# Designing a nanobody against the putative lipoprotein VirB7

A site that mixes acidic side chains, exposed backbone and hydrophobic patches poses a chemical problem: a binder has to cover the greasy surfaces while replacing the water it strips from the polar ones. This site, on the type IV secretion system putative lipoprotein VirB7, had acidic residues on its strands and asparagine, methionine, isoleucine and glycine in its loops. All structures and changes in binding described here were computed by a model, not measured.

Target sequence, possibly one domain of the protein: MKKIFLLAAVALVALSGCNAPKDGYELVWADEFEQDGAPNPENWTYELMRKGQVNNEEQEYVESLDNAWVEDGILHIKAIKDGDRITSARLISQGKQSWTYGRVEARLKVPAGLGVWPAFWMLPNKSQYGGWPRCGEIDIMEFVGYQPTTIHGTIHTGKYNHMIGTQKGTNTQVPTCTEDYHIYTLDWTPENITISVDGNAYFSFDNDGAGDPGTWPFDQPFYIIMNVAFGGGWGGAEGVDYNVLPAEMLVDWVRVYQKTAE

Starting nanobody: QVQLVETGGGLVQAGGSLRLSCATSGFILRLYIAGWYRQAPGKERELVASIDPDGNTYYADSVKGRFTISRDNAKNTISLEMNSLKPDDTAVYYCNIRVMRETEPLNWGQGTQVTVSS

Structure prediction before any mutation:
């Protein structure tokens, strides 16, 4: 009887302490990946894309448990070479889970290898401002295998995008990003976007206050995307090594926090 | 060896048309963002148009609706169709390539002169 009461008390305290963020943020959504099998269909859709549909990437994105599945509290997203065919997964929360403002973070480990291009990023759920890049893009984490210790954080807008080399972002060194889990965090307010790794902010982008969606389209709901690309215009910029496949990104959890109304 | 060579410049009357071509060699064109810049006398070089690997395009406001960028990855060419030309379009036109996610161009051509008479 004392053992049962002690376990219940510890579990209650641990749950309260683990899920209560600092700074007045409250947890509003999470996927802890606790149910083995397919990624939870209330949160995730497999987005289907043909080879080269975006960025001249070498994989196709398919709906298969070989390319994305949950096992032992971990989401696996895996690029696989089968003959000349490369398959992977792109999981999106569009139409299921989206947010305007908050702390959006994931604990994940990126794959190593020349040609891999894993990402954790966001697009608008239903754009009010037309198509890309005017609609906005928030890249919380991008990694390319030819830069094996470097993590990138970037935003794209109508005025700030890679078509014209004006995208806003920077990078940081995370020497163990392919060997250990790290926490990749977006802090997103009406006034600012800040991107951090393990609590260390390295990129900050202010709303200029002009009311121009061409510089700030981030006042609308965005959804989460997680994928592993291979090759393409950035991942393949220094060539690819097909022997690094299969390559997988491992995701321990994804969490979203928002401030309570004042 | 990476090379970009512009052709198709010349003298044209206002309201006329020209088609610029950029022959590329020594790299896989389809992987890069391709661009056309221009530089008028005494001015800084400015981006006129760009096209990424997905076919997304950008145009400067001064040329939007009049100019069209395209690429033929099989022929290793980048093109700029210029219609309804104005004297203000007079410049040396340069093609370039840039790695996606990088801000600096990797390589430039030598340029081709476009002169629009009134």
């Amino acid at each position: 009887m004392k053992k049962i009461f002690l376990l219940a008390a510890v579990a209650l305290v641990a749950l309260s302490g683990c899920n209560a963020p600092k700074d007045g943020y409250e947890l509003v959504w999470a996927d802890e990946f606790e149910q083995d099998g397919a990624p939870n269909p209330e949160n995730w859709t497999y987005e289907l894309m043909r080879k080269g549909q975006v960025n001249n990437e070498e994989q196709e994105y398919v709906e298969s448990l070989d390319n994305a599945w949950v096992e032992d509290g971990i989401l696996h997203i895996k690029a696989i070479k089968d003959g000349d065919r490369i398959t992977s997964a792109r999981l999106i929360s569009q139409g299921k889970q989206s947010w305007t403002y908050g702390r959006v973070e994931a604990r994940l480990k990126v794959p190593a290898g020349l040609g891999v291009w894993p990402a954790f990023w966001m697009l608008p759920n239903k754009s009010q401002y037309g198509g890309w890049p005017r609609c906005g893009e928030i890249d919380i984490m991008e990694f390319v295998g030819y830069q094996p210790t470097t993590i990138h954080g970037t935003i794209h807008t109508g005025k700030y995008n890679h078509m014209i080399g004006t995208q806003k972002g920077t990078n940081t060194q995370v020497p163990t990003c392919t060997e250990d889990y790290h926490i990749y965090t977006l802090d997103w307010t009406p006034e600012n976007i800040t991107i951090s790794v393990d609590g260390n902010a390295y990129f900050s982008f202010d709303n200029d206050g002009a009311g121009d969606p061409g510089t700030w389209p981030f006042d609308q709901p965005f959804y989460i995307i997680m994928n592993v690309a291979f090759g393409g215009g950035w991942g393949g910029a220094e060539g690819v090594d097909y022997n690094v496949l299969p390559a997988e990104m491992l995701v321990d959890w994804v969490r979203v926090y928002q401030k309570t109304a004042e | 060896q990476v090379q970009l060579v512009e052709t198709g410049g010349g003298l044209v009357q206002a309201g006329g048309s020209l088609r610029l071509s950029c022959a590329t060699s020594g790299f896989i064109l389809r992987l890069y963002i391709a661009g056309w810049y221009r530089q008028a006398p005494g001015k800084e070089r400015e981006l006129v148009a760009s096209i990424d690997p997905d076919g997304n395009t950008y145009y400067a406001d001064s040329v939007k609706g009049r100019f069209t960028i395209s690429r033929d990855n099989a022929k290793n060419t980048i093109s700029l169709e210029m219609n309804s030309l104005k004297p203000d379009d007079t410049a040396v036109y340069y093609c370039n390539i840039r790695v996606m996610r990088e801000t600096e161009p990797l390589n430039w051509g030598q340029g081709t002169q476009v002169t629009v008479s009134s």

Residues are numbered sequentially along each chain, not by an antibody scheme. Each mutant was made from the working design, the best up to that point, and compared with it.

## 1. Positions 53 and 103

Isoleucine in place of Pro53 and tyrosine in place of Thr103 were together predicted to improve binding. In CDR2, proline had touched target Asn55, and isoleucine also reached target Asn56. In CDR3, threonine had rested on target Gly165, whereas tyrosine lay against target Gln167 and hydrogen-bonded to its backbone. Other binder residues gained contact with target Trp117, Met163 and Ile164. Neither edit could be credited alone, and both entered the working design.

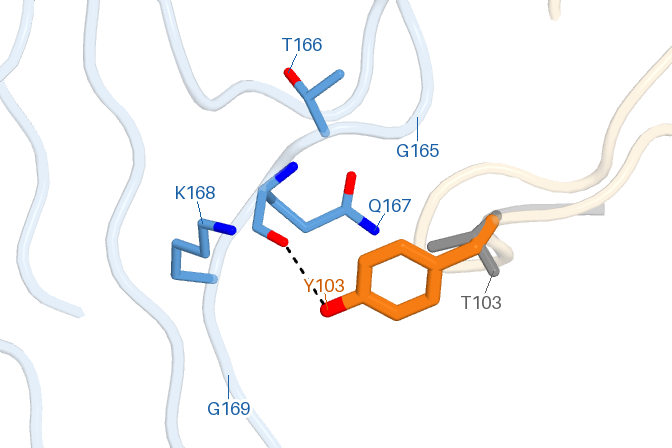
Tyrosine (orange) in place of Thr103 (gray), with target residues Gly165 to Gly169 in blue. Each close-up shows one of several predicted models, with close polar atoms joined by dashes; the text goes by what most predictions agree on, which may be fewer bonds.

## 2. Positions 56 and 98

Arginine in place of the binder's Asn56 and leucine in place of Arg98 were strongly disfavored by the calculation. Binder Asn56 had touched target Met163, while Arg98 had hydrogen-bonded to the backbone of target His162 and Met163. The model could not place this mutant reliably. Leucine's inability to donate side-chain hydrogen bonds was a plausible cause, though the other edit may have contributed.

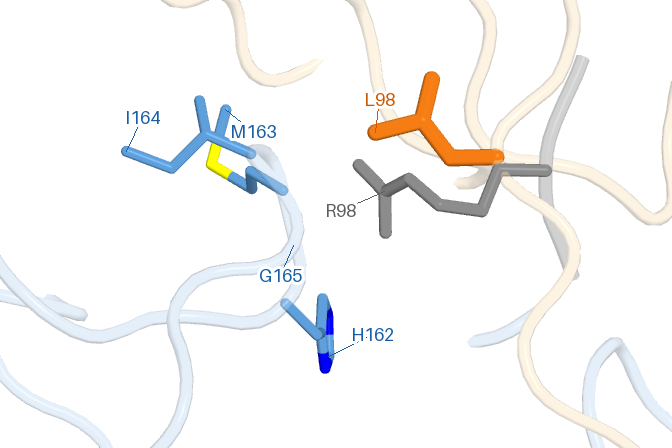
Leucine in place of Arg98, overlaid on the working design's pose beside target His162 to Gly165.

## 3. Positions 50 and 58

With arginine in place of Ser50 and histidine in place of Tyr58, the nanobody was far less likely to bind, by the model. Serine had hydrogen-bonded to the backbone of target Met163, and tyrosine had covered target Ile164. No dependable pose emerged, so crowding by arginine and poorer hydrophobic cover by histidine remained conjectures.

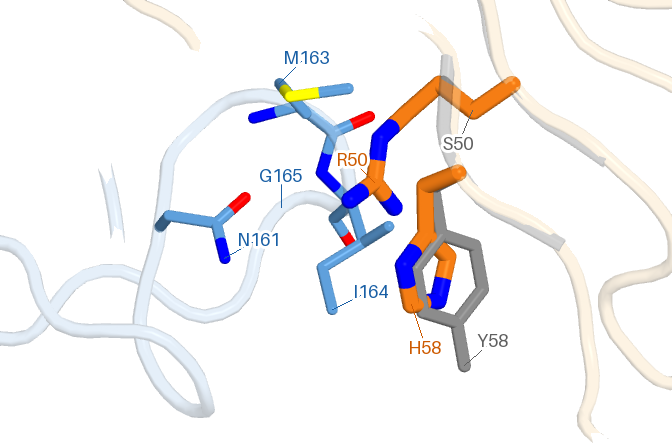
Arginine in place of Ser50 and histidine in place of Tyr58, overlaid on the earlier pose near target Met163 and Ile164.

## 4. Positions 100 and 103

Tyrosine in place of Met100, with glutamine in place of Tyr103, was far inferior by the score. Tyr100 kept methionine's contacts with target Asn55, Trp117, His162, Gly233 and Trp234 and added a hydrogen bond to Asn55. Gln103 still bonded to the backbone of target Gln167. However, binder Leu31 and Ile53 lost their hold on target Asn56, suggesting that the edits disturbed the neighboring fit.

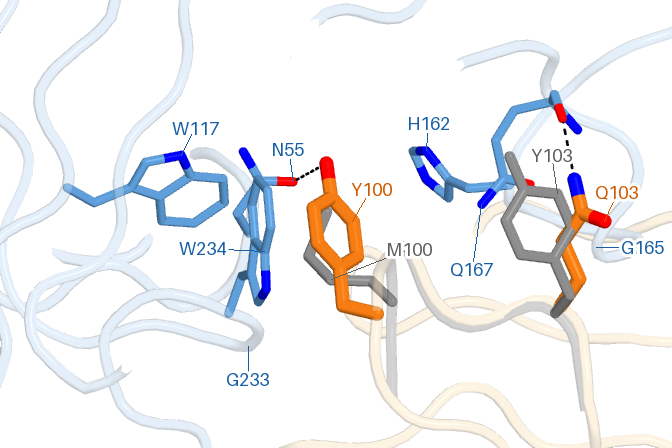
Tyrosine in place of Met100 and glutamine in place of Tyr103, with target Asn55, Trp117, His162, Gln167 and Trp234.

## 5. Position 53

Serine in place of Ile53 was predicted to impair binding. Isoleucine had sat against target Asn55 and Asn56, which serine only grazed, and binder Arg98 lost contact with target Ile164. Although asparagines are polar, covering them seemed to matter more than offering a short hydrogen-bonding group.

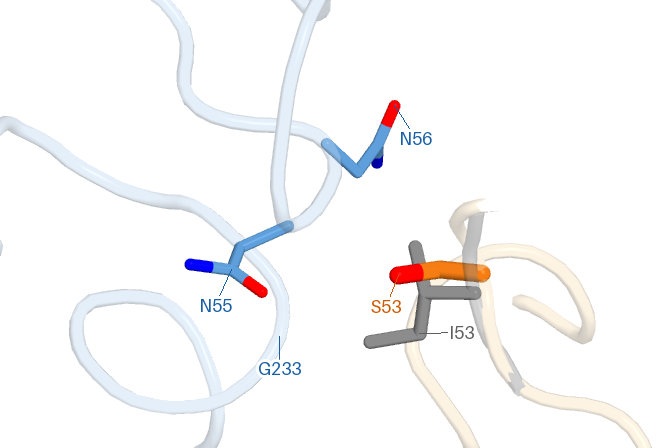
Serine in place of Ile53, with target Asn55, Asn56 and Gly233.

## 6. Position 103

The calculation strongly disfavored histidine in place of Tyr103. Histidine still lay against target Gln167, but its hydrogen bond went to the backbone of target Gly165 instead of Gln167, and the nanobody's pose shifted. A ring alone was evidently insufficient, perhaps because it lacked the reach of tyrosine's hydroxyl.

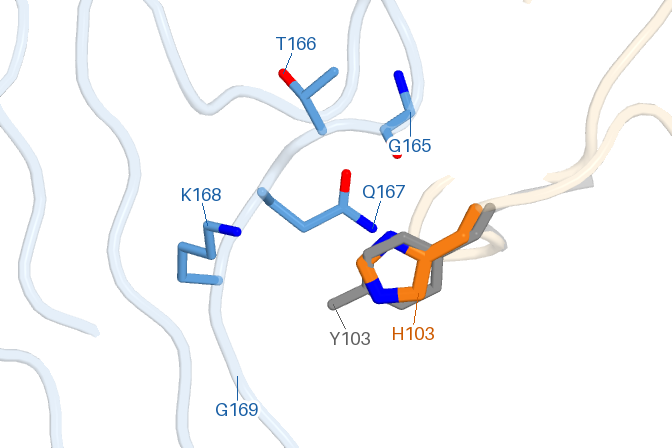
Histidine in place of Tyr103, beside target Gly165 to Gly169.

## 7. Positions 30 and 52

Proline in place of Arg30 and serine in place of Asp52 were predicted to be harmless together, but brought no clear gain. In CDR1, proline gave up most of arginine's contact with target Asn56. Serine touched target Met163 as aspartate had, though binder Asn56 no longer did. Neither original charge appeared essential, and the working design stayed unchanged.

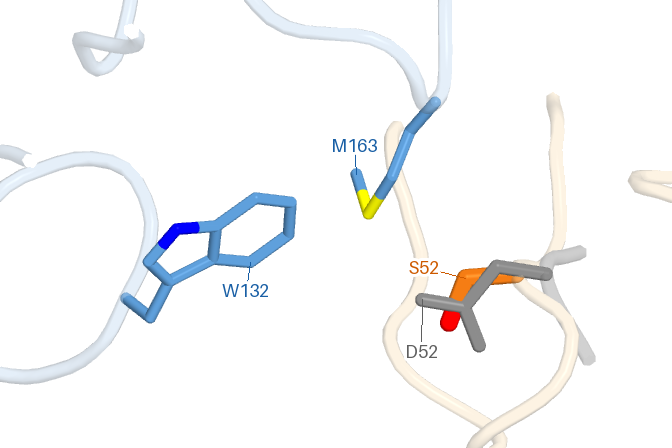
Serine in place of Asp52, with target Trp132 and Met163.

## 8. Position 98

Methionine in place of Arg98 was predicted to be very harmful, and the model found no trustworthy pose. Methionine is long and flexible, but it cannot reproduce arginine's hydrogen bonds to the backbone of target His162 and Met163. Made alone, this edit pointed to the guanidinium group as an anchor for the interface.

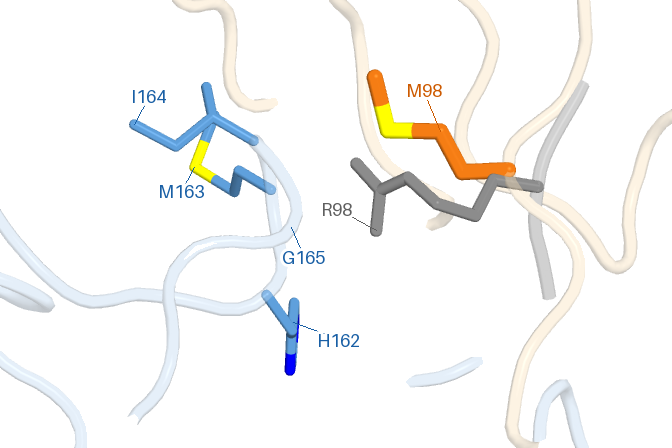
Methionine in place of Arg98, superimposed on the earlier pose beside target His162 to Gly165.

## 9. Position 30

Serine in place of Arg30 was favored by the calculation. Arginine had simply leaned on target Asn56, whereas serine hydrogen-bonded to it, a natural pairing of hydroxyl and amide. Since removing arginine in mutant 7 had brought no gain, the new bond was the likelier explanation. Ser30 joined the working design.

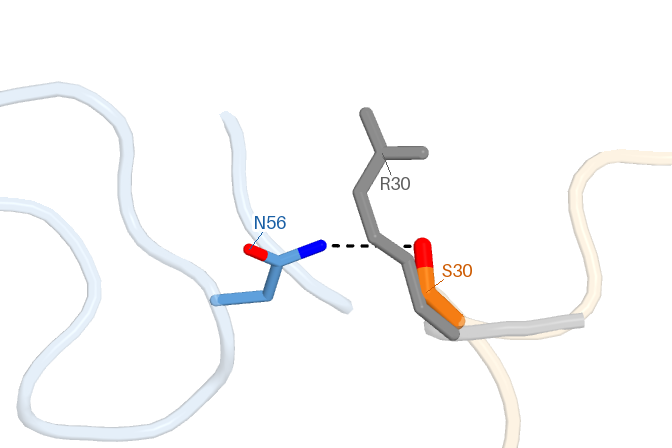
Serine in place of Arg30, next to target Asn56.

## 10. Positions 50 and 102

With isoleucine in place of Ser50 and serine in place of Glu102, the nanobody was more likely to bind, by the model. Position 50 traded a hydrogen bond to the backbone of target Met163 for packing against that residue, which binder Tyr58 now also touched. Position 102 only skimmed the target before and after. Better burial of methionine was a plausible reason, but so was removing a negative charge near an acidic site. Both edits were carried forward.

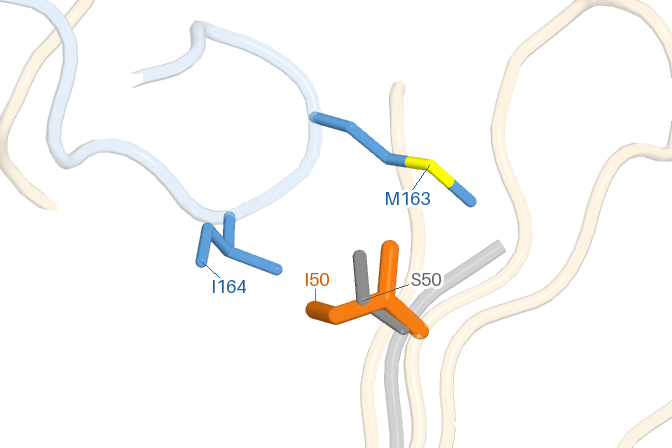
Isoleucine in place of Ser50, with target Met163 and Ile164.

## 11. Positions 100 and 103

Phenylalanine in place of Met100 and threonine in place of Tyr103 were predicted to impair binding severely. Phenylalanine met the same target residues as methionine. Threonine fell back onto target Gly165, losing the hydrogen bonds that tyrosine by then made to the backbone of target Gln167 and Gly169. That was the visible loss, although a rigid ring at position 100 may also have had a cost.

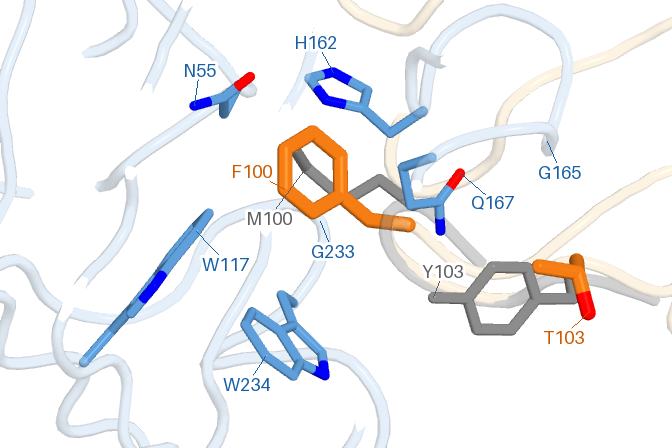
Phenylalanine in place of Met100 and threonine in place of Tyr103, with target Trp117, His162, Gly165, Gln167 and Trp234.

## 12. Positions 32 and 98

The mutant with isoleucine in place of Tyr32 and glutamine in place of Arg98 was far inferior by the score. Tyr32 had made no consistent target contact, while Arg98 had held the backbone of target His162 and Met163. Once more the pose was uncertain. Glutamine can donate hydrogen bonds but is shorter and uncharged, which may explain the result, though a structural role for Tyr32 was not excluded.

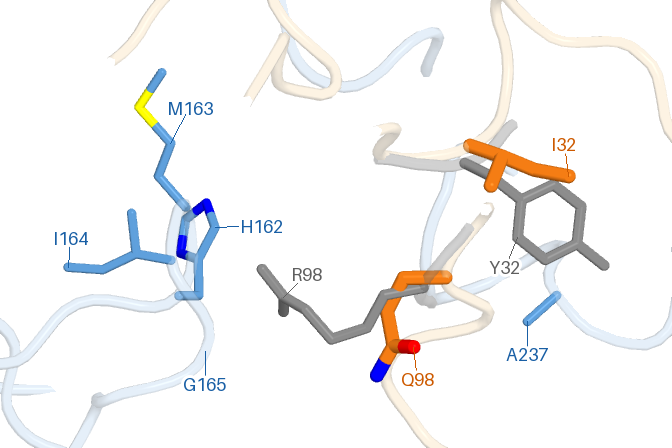
Glutamine in place of Arg98 and isoleucine in place of Tyr32, overlaid on the earlier pose with target His162 to Gly165 and Ala237.

## 13. Positions 50 and 101

Leucine in place of Ile50 and glutamine in place of Arg101 were disfavored by the calculation. Glutamine kept the contact with target Trp234 and the main-chain bond to target Gln167. It lost arginine's salt bridges to target Glu137, Asp139 and Glu142 and its hydrogen bond to His162. Leucine touched target Ile164 instead of Met163, and binder Leu47 lost contact with Ile164. Either the missing charge or the rearranged packing could have been responsible.

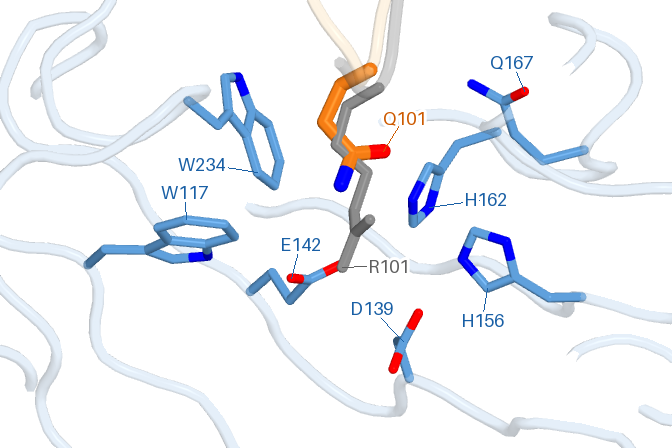
Glutamine in place of Arg101, with target Asp139, Glu142, His162, Gln167 and Trp234.

## 14. Position 50

Tryptophan in place of Ile50 made binding far less likely, by the model. Isoleucine had rested on target Met163, whereas tryptophan lay against target Ile164. Both side chains are hydrophobic, so the indole's size and shape were probably the difficulty.

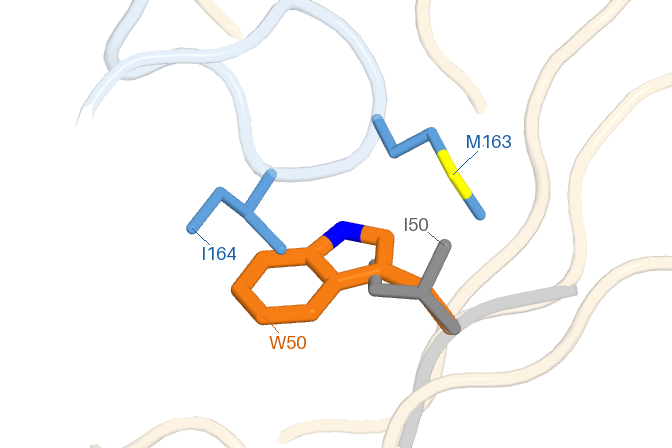
Tryptophan in place of Ile50, with target Met163 and Ile164.

## 15. Position 99

Threonine in place of Val99 was predicted to be very harmful. Valine had only brushed target Gly233, Trp234 and Ala237, and threonine made no lasting contact. The larger change was at binder Arg101, which lost its salt bridges to target Asp139 and Glu142 and its bond to His162, and gained a bond to target Thr154. Valine may therefore have supported the CDR3 shape that aimed the arginine.

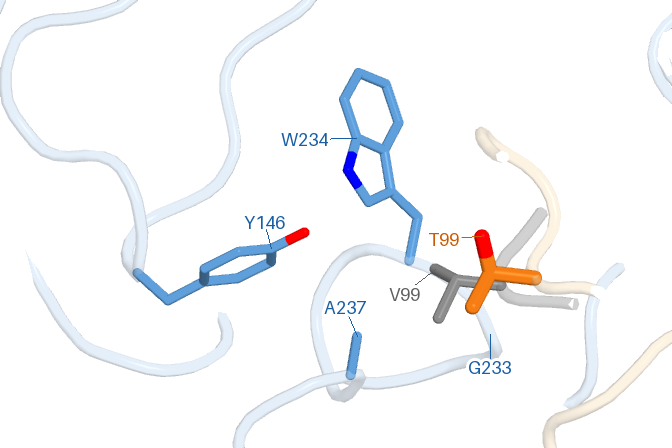
Threonine in place of Val99, with target Tyr146, Gly233, Trp234 and Ala237.

## 16. Positions 50 and 103

Serine in place of Ile50 and threonine in place of Tyr103, both starting residues, were together inferior by the score. Serine regained its bond to the backbone of target Met163, and binder Asn56 replaced Tyr58 against that residue. Threonine touched target Gly165 without tyrosine's bonds to Gln167 and Gly169. The restored contacts apparently did not make up for those lost.

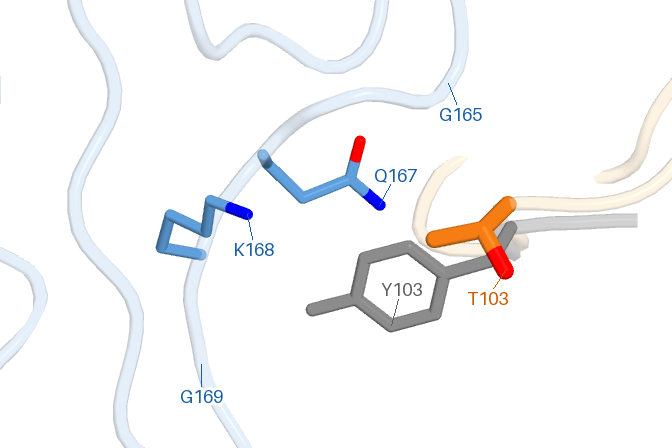
Threonine in place of Tyr103, with target Gly165, Gln167, Lys168 and Gly169.

## The resulting design

The best design was mutant 10, which differed from the start by Ser30, Ile50, Ile53, Ser102 and Tyr103. It was far superior to the starting nanobody by the score, and its interface was predicted with confidence.

Its sequence: QVQLVETGGGLVQAGGSLRLSCATSGFILSLYIAGWYRQAPGKERELVAIIDIDGNTYYADSVKGRFTISRDNAKNTISLEMNSLKPDDTAVYYCNIRVMRSYEPLNWGQGTQVTVSS

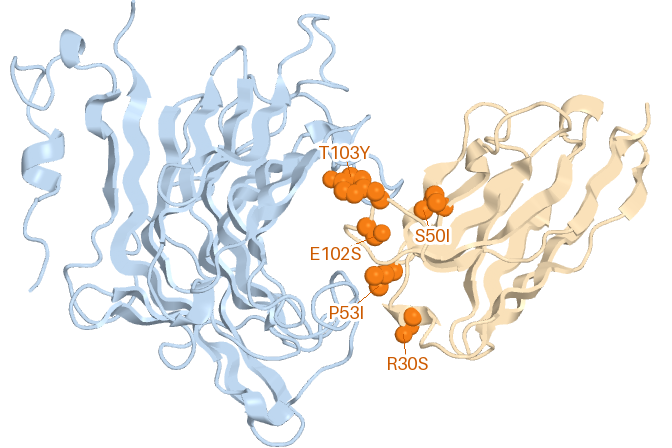
The whole complex, with the target pale blue, the nanobody pale orange and the side chains that differ from the start as orange spheres.

## What this target wants from a binder

The predictions favored a CDR3 that satisfied the target's backbone and charges. Arg98 bonded to the backbone of target His162 and Met163, Tyr103 to that of Gln167 and Gly169, and Arg101 paired with target Glu137, Asp139 and Glu142. Nonpolar Val99 appeared to support this arrangement. Flexible Met100 lay against target Trp117 and Trp234, and its aromatic replacements were disfavored, though only tested alongside the loss of Tyr103.

Elsewhere, the calculation preferred medium-sized hydrophobic side chains: Ile53 over target Asn55 and Asn56, and Ile50 on target Met163, with binder Leu47 and Tyr58 covering target Ile164. At binder position 30 it favored a small hydrogen-bonding partner for target Asn56.

The predictions argued against replacing Arg98, shortening Tyr103 or Ile53, putting bulk at position 50 or polarity at position 99, and probably against neutralizing Arg101.